# Fitting a helical minibinder to a PTS system protein

How can a pair of helices cover a surface that is part grease and part charge? The site on this target, a PTS system protein from Bacillaceae, mixes methionine, proline and aromatic side chains with arginines and polar loops. A binder has to shield the nonpolar parts from water while giving any polar groups it buries something to pair with.

The target sequence, which may be one domain of the protein: MKNILLACSSGMSTSLLVTKMEEVAKEQGIEVNIWAVGQDKAQTEMEKADVLLIGPQMRFMKKKFEKMASEYNLPLDVIDPVAYGRVDGKAVLNKALELIGD

The starting minibinder, 83 residues long: SEEERKVRVLREFVKKVLDLNDEIVAHQDEIPPKIFNEIMKAFDYAIFMIRKAFLKIKSAKDLYRALKRVFENLVRRIEELLQ

Folding the sequences together gives this model.
């Protein structure tokens, strides 16, 4: 089970991306749990995650999140903005898995 | 292909939005916290509108026109907030 946390400054646009990532994971036979939270809840959810992906509009938070995430040895990165904008679930899922280290 | 042309348009305007975001963040200490939050909401709307336009509009030319307007609206909103 791979626990993938998305931090986005707005939840409005994230549910479709999660759905696309879940579809790809099913096709690849990978068990995933993917959820999205806003900036204010990201810190409290980090303990449950294997990886944190940061929405591109929140990329200015990366260093702050890295400091918080170090307590949990939690790998993280900012979602590629083009992949985010086109809702490329495969590219985003593959990045998450790469960061986890399979 | 038309999809490849659309992706290039998307990439252009995503870069423009994120470059502007970086500029605002670099001056965060000079902006009242309440105003900074409103500016960040404006960026959220711009990204949402860019994504919506990309999924809806079939023509790269029409997409360019739509995203240019999204970016212009974003700039205008930020200018209003910083007055």
């Amino acid at each position: 089970m791979k626990n993938i946390l998305l931090a986005c400054s707005s939840g409005m646009s994230t549910s479709l991306l999660v759905t696309k990532m879940e579809e790809v994971a099913k096709e690849q036979g990978i068990e995933v749990n993917i959820w999205a939270v806003g900036q204010d809840k990201a810190q409290t959810e980090m303990e449950k995650a294997d990886v944190l992906l940061i929405g591109p509009q929140m990329r200015f938070m990366k260093k702050k999140f890295e400091k918080m995430a170090s307590e949990y040895n939690l790998p993280l990165d900012v979602i590629d903005p083009v992949a985010y904008g086109r809702v490329d679930g495969k590219a985003v899922l593959n990045k998450a898995l790469e960061l986890i280290g399979d | 292909s038309e999809e490849e042309r659309k992706v290039r348009v998307l990439r252009e305007f995503v870069k423009k939005v994120l470059d502007l975001n970086d500029e605002i963040v670099a001056h965060q200490d000079e902006i009242p916290p309440k105003i900074f939050n409103e500016i960040m909401k404006a960026f959220d709307y711009a990204i949402f509108m860019i994504r919506k336009a990309f999924l809806k509009i079939k023509s790269a030319k029409d997409l360019y026109r739509a995203l240019k307007r999204v970016f212009e609206n974003l700039v205008r909103r930020i200018e209003e907030l910083l007055q």

Every structure and binding effect here, however plausible, is a prediction and not a measurement. Each mutant carries one mutation in the binder and is compared with the incumbent, the best design up to that point. The first incumbent is the starting design, for which no reliable bound arrangement is predicted.

## L55->V

What L55->V is predicted to do to binding is leave it about as it is. The mutation shortens a nonpolar side chain in the binder's second helix. Neither version settles convincingly on the target, so there are no contacts to compare, and L55 stays.

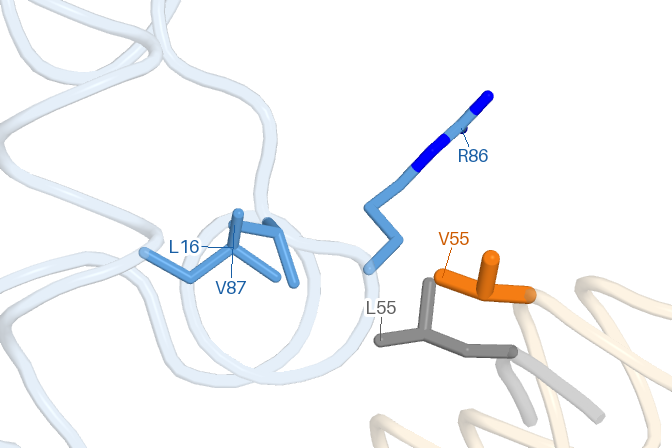
L55->V near target L16, R86 and V87, with the old side chain in gray, the new one in orange and target residues in blue. The close-ups each come from a single predicted structure, whose polar contacts are dashed; some don't hold up in repeat predictions, and the text doesn't count them.

## F54->I

F54->I is probably a worse binder, by prediction. A flat aromatic ring in the second helix gives way to a branched aliphatic group. The binder's placement is uncertain before and after, so contacts cannot explain the decline, and F54 is kept.

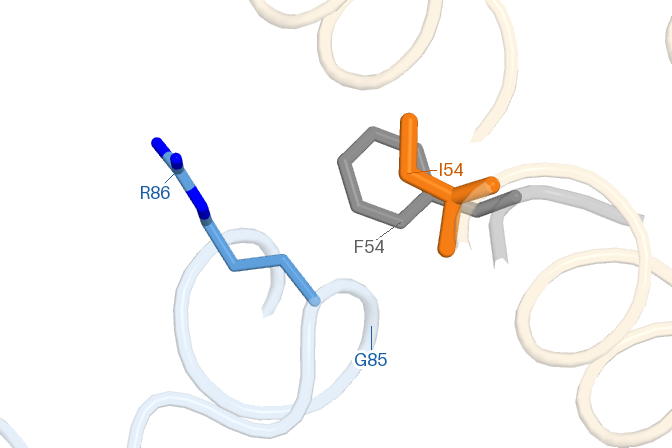
F54->I with target G85 and R86.

## V25->A

The V25->A mutant looks like a better binder than the incumbent in the model. A credible complex now appears, with A25, in the first helix, resting against target F60. Alanine's lone methyl group may let the helix approach that ring more closely than branched valine allows, and alanine also favors helical structure. This mutant becomes the incumbent.

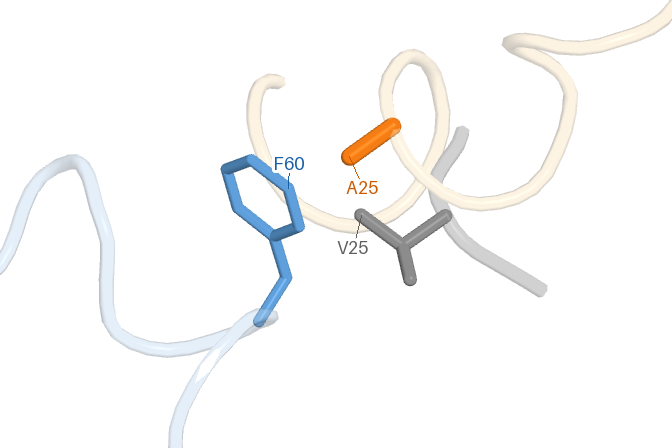
V25->A beside target F60.

## F48->Y

The predicted effect of F48->Y is to leave binding much the same. Both rings lie against target M12 from the second helix. Methionine's flexible, polarizable side chain suits an aromatic neighbor, and the added hydroxyl finds no evident partner. F48 remains.

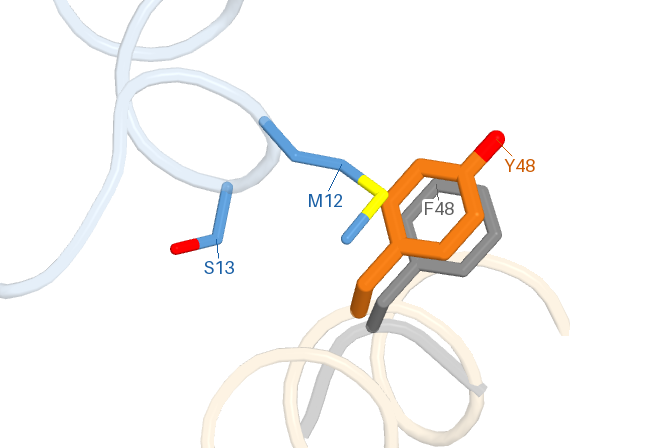
F48->Y with target M12 and S13.

## D19->W

D19->W is expected to give a worse binder. In the incumbent, D19 in the first helix forms a salt bridge with target R59, whereas tryptophan makes no lasting contact with the target. Binder F36 gains a contact with target F60, but this apparently does not repay the lost charge pairing. D19 is retained.

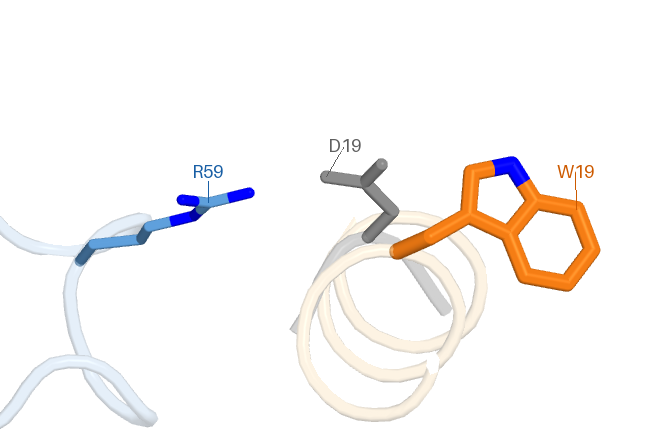
D19->W near target R59.

## E3->D

The E3->D mutant looks neither better nor worse than the incumbent in predicted binding. E3, at the start of the first helix, forms a salt bridge with target R86. Aspartate has the same charge but is a methylene shorter, and the contact lapses. An ion pair near a helix end may be too exposed to water to contribute much. E3 stays.

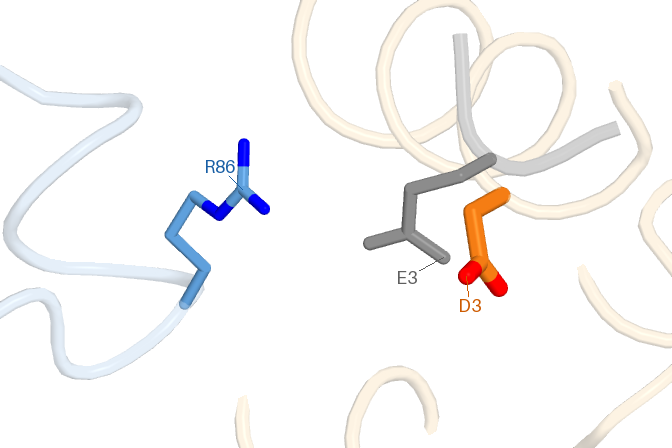
E3->D near target R86.

## F54->L

What F54->L does to predicted binding is weaken it greatly. In the incumbent, F54 lies against target R86, and with leucine the whole complex becomes uncertain. An aromatic face can accommodate both arginine's hydrocarbon stem and its flat, charged tip, which leucine probably does less well. The mutation is dropped.

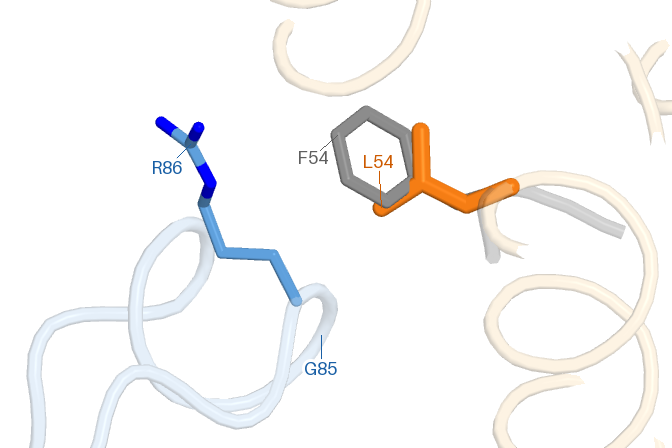
F54->L with target G85 and R86.

## L55->V with A25 in place

On this incumbent, L55->V is probably a worse binder, according to the model. L55 only grazes target R86 and V87, and the shorter valine loses even that. Reduced reach, or valine's poorer fit to a helix, could account for the cost. L55 is kept. The same mutation was neutral in the starting design, perhaps because there was no settled interface to disturb.

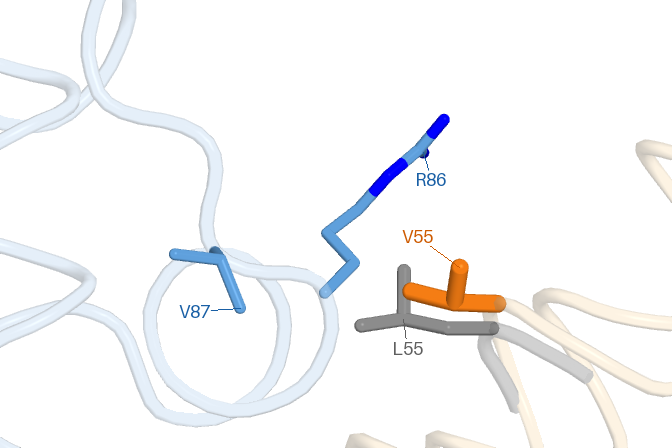
L55->V with target R86 and V87.

## D22->W

The modelled D22->W mutant looks like a worse binder than the incumbent. D22, about a helical turn beyond D19, also forms a salt bridge with target R59. Tryptophan does reach the target here, leaning on R59 and F60, but it cannot balance the arginine's charge. Charge pairing seems to be worth more than added surface, and D22 stays.

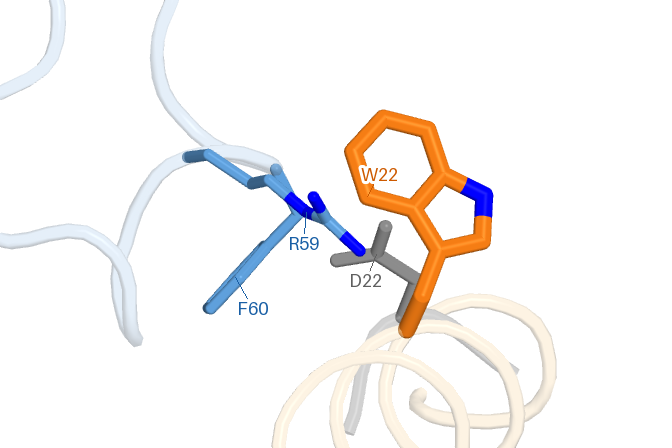
D22->W with target R59 and F60.

## F48->L

F48->L is predicted to leave binding roughly unchanged. The ring's contact with target M12 disappears, and leucine merely brushes target S13. Taken with the tyrosine result, this suggests that the incumbent depends little on the exact packing at position 48. With nothing gained, F48 is retained.

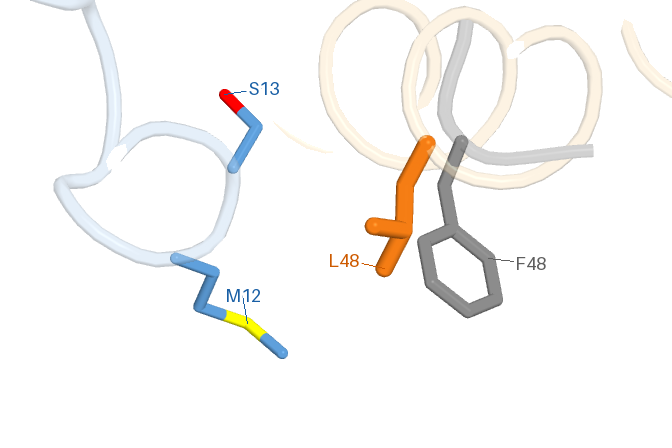
F48->L with target M12 and S13.

## A25->I

The prediction for A25->I is a much worse binder. Alanine's contact with target F60 gives way to a model with no dependable placement of the binder. Isoleucine branches right beside the backbone, as the original valine does, and may hold the first helix away from the ring. A25 stays.

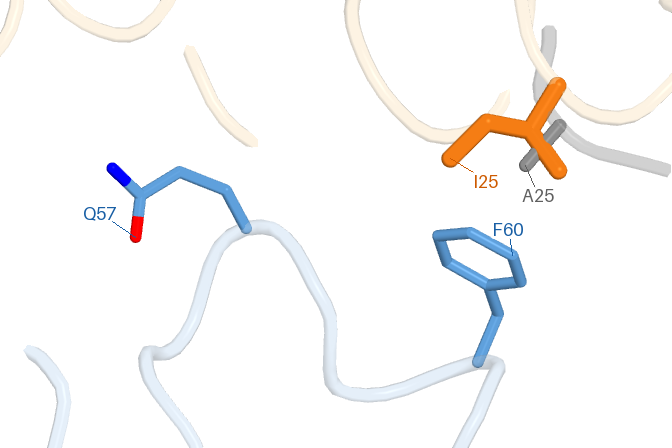
A25->I with target Q57 and F60.

## A25->L

The A25->L mutant looks like a far worse binder than the incumbent in the calculation. Again the complex that seats A25 against target F60 is no longer reliably predicted. Leucine branches farther out and is comfortable in helices, so branching at the backbone cannot be the whole explanation. Size is the simplest inference that fits valine, isoleucine and leucine together. Alanine is kept.

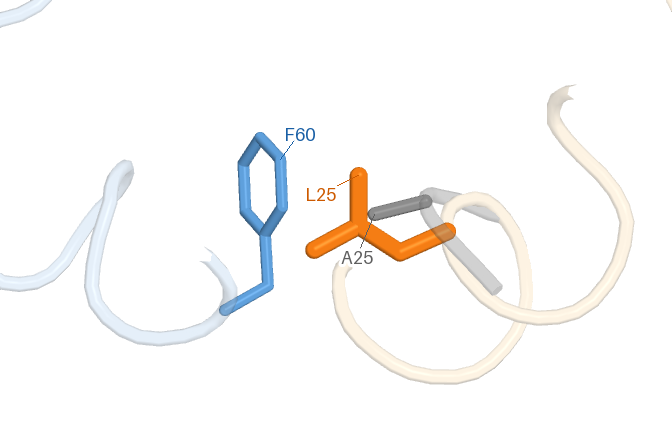
A25->L, with the mutant laid onto the earlier design's pose, beside target F60.

## I47->F

What I47->F is predicted to do to binding is strengthen it greatly. From the second helix, I47 reaches only target Y84. Phenylalanine keeps that contact and extends to target P56 and Q57, while binder F36 comes against target F60. Proline and tyrosine rings are good partners for an aromatic side chain, which probably fills space that isoleucine leaves open. This mutant takes over as incumbent.

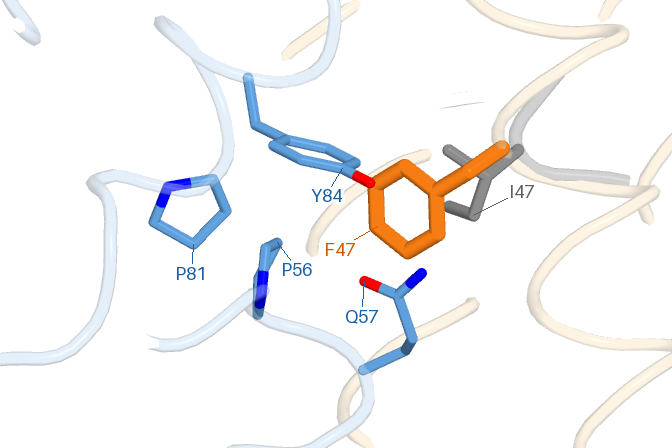
I47->F among target P56, Q57, P81 and Y84.

## F47->T

F47->T is expected to be a much worse binder. Threonine still touches target Q57 and Y84, and even hydrogen-bonds to Q57, but it loses target P56.

The surrounding interface shifts too. Binder L18 meets target Q57, binder F43 makes a backbone hydrogen bond to that residue, and binder R51 gains a hydrogen bond to target S13. Meanwhile binder N21 loses its packing against Q57, and binder F36 and M40 leave target F60. The new polar contacts apparently cannot replace the lost nonpolar packing, so F47 stays.

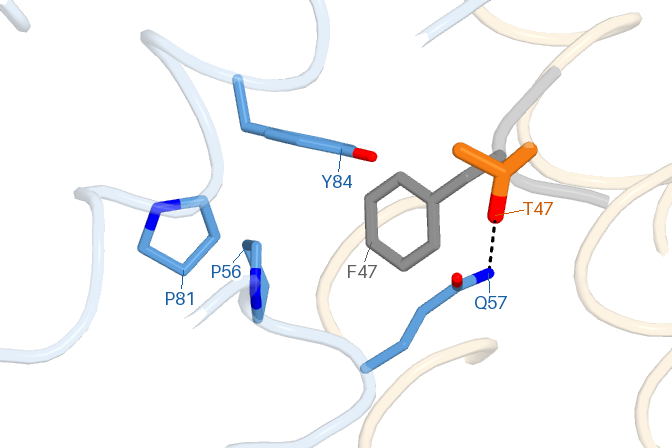
F47->T among target P56, Q57, P81 and Y84.

## F54->L with F47 in place

The F54->L mutant looks like a worse binder than this incumbent, as modelled, though the drop is smaller than before. The complex now holds together, perhaps helped by F47, and leucine touches target R86 as phenylalanine does.

Binder D44 gains contacts with target G11, M12 and S13. However, binder E3 loses its salt bridge to target R86, and binder L10 and F36 part from target G85 and F60, respectively. The ring may help position the whole binder, and F54 is retained.

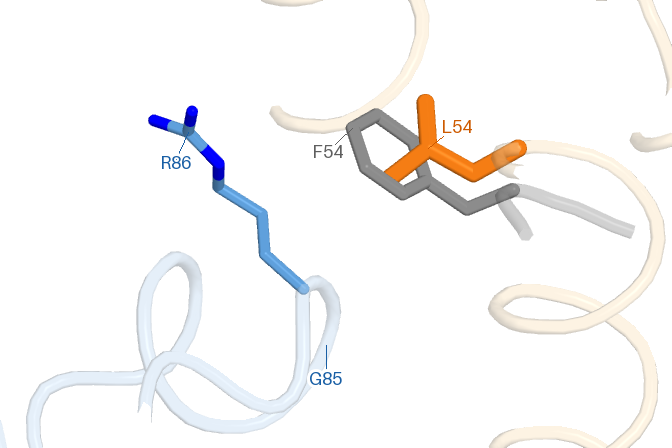
F54->L with target G85 and R86.

## R51->Q

The predicted effect of R51->Q is to strengthen binding greatly. R51, in the second helix, hydrogen-bonds to the backbone of target S13 and Y84 and lies against target S13 and V87. Glutamine preserves all of this and also nestles against target L16 and G85.

Nearby, binder Y45, F48 and L55 gain contacts with target M12, S13 and V87, respectively, although binder D44 loses a hydrogen bond to target Q57. A shorter, neutral amide can satisfy the same backbone groups without burying a charge, which probably lets the helix sit more snugly. This mutant becomes the incumbent.

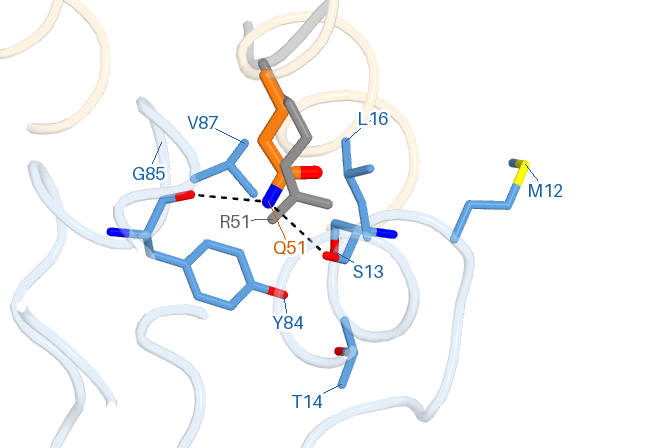
R51->Q among target M12, S13, T14, L16, Y84, G85 and V87.

## Y45->F

Y45->F is probably a neutral change, by prediction. Either ring rests against target M12 from the second helix. As at position 48, the hydroxyl seems to matter little, and Y45 stays.

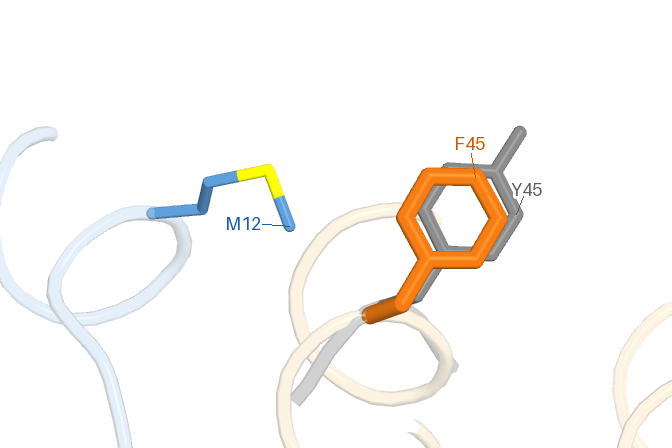
Y45->F beside target M12.

## F54->W

The F54->W mutant looks like neither a better nor a worse binder than the incumbent in the model. Tryptophan lies against target R86 just as phenylalanine does. Since isoleucine and leucine both do worse here, the useful feature is likely an aromatic face, with no reward for enlarging it. F54 remains.

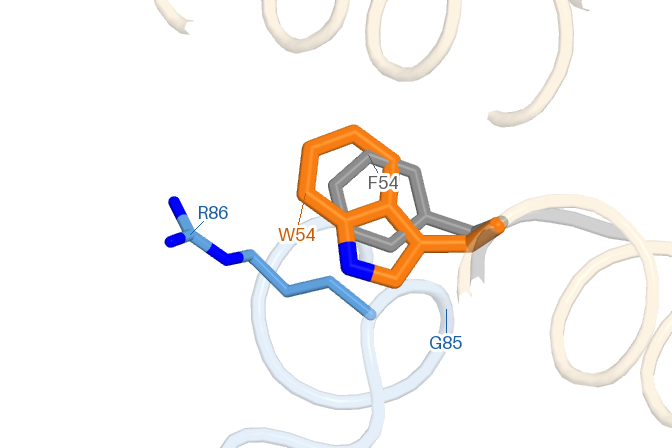
F54->W with target G85 and R86.

## The resulting design

The best design overall carries V25->A, I47->F and R51->Q. It is predicted to bind far better than the starting design, and its interface is modelled with confidence.

Its sequence: SEEERKVRVLREFVKKVLDLNDEIAAHQDEIPPKIFNEIMKAFDYAFFMIQKAFLKIKSAKDLYRALKRVFENLVRRIEELLQ

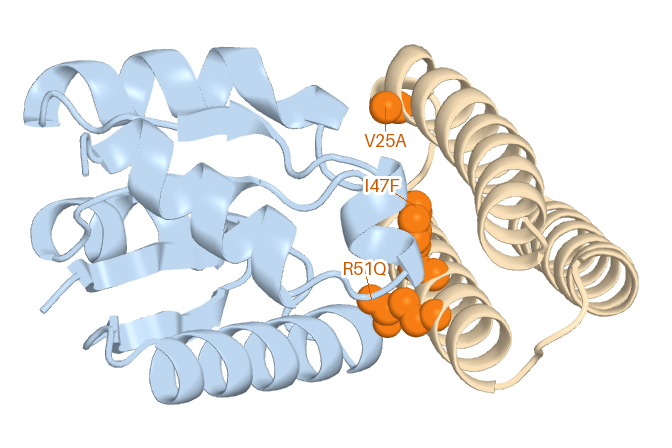
The whole final complex, with the target in pale blue, the binder in pale orange and side chains that differ from the start as orange spheres.

## What this target wants from a binder

Above all, the predictions favor a fit of size and chemistry at binder positions 25, 47 and 51. Position 25 needs a small side chain, alanine among those tried, against target F60. Position 47 wants an aromatic ring spanning target P56, Q57 and Y84. Position 51 does best with a neutral amide that hydrogen-bonds to the backbone of target S13 and Y84 while fitting beside L16, G85 and V87.

The target's arginines appear to want different partners. Target R59 favors acidic residues, with binder D22 paired to it in the final model and D19 in an earlier one. Target R86 favors an aromatic at binder position 54, while its salt bridge to binder E3 seems dispensable. Next door, leucine at binder position 55 reaches target V87 and is preferred to valine.

Binder positions 45 and 48, beside target M12, tolerate the substitutions tried. Other contacts are modelled but untested by mutation: binder L10, R11, V14 and L18 cover a patch around target P81 and V82, binder N21 hydrogen-bonds to the backbone of target Q57, and binder D44 engages target G11, M12 and S13.

In the binder, the predictions argue against bulk at 25, a small polar residue at 47, arginine at 51, aliphatic replacements at 54, and trading the acids at 19 or 22 for tryptophan.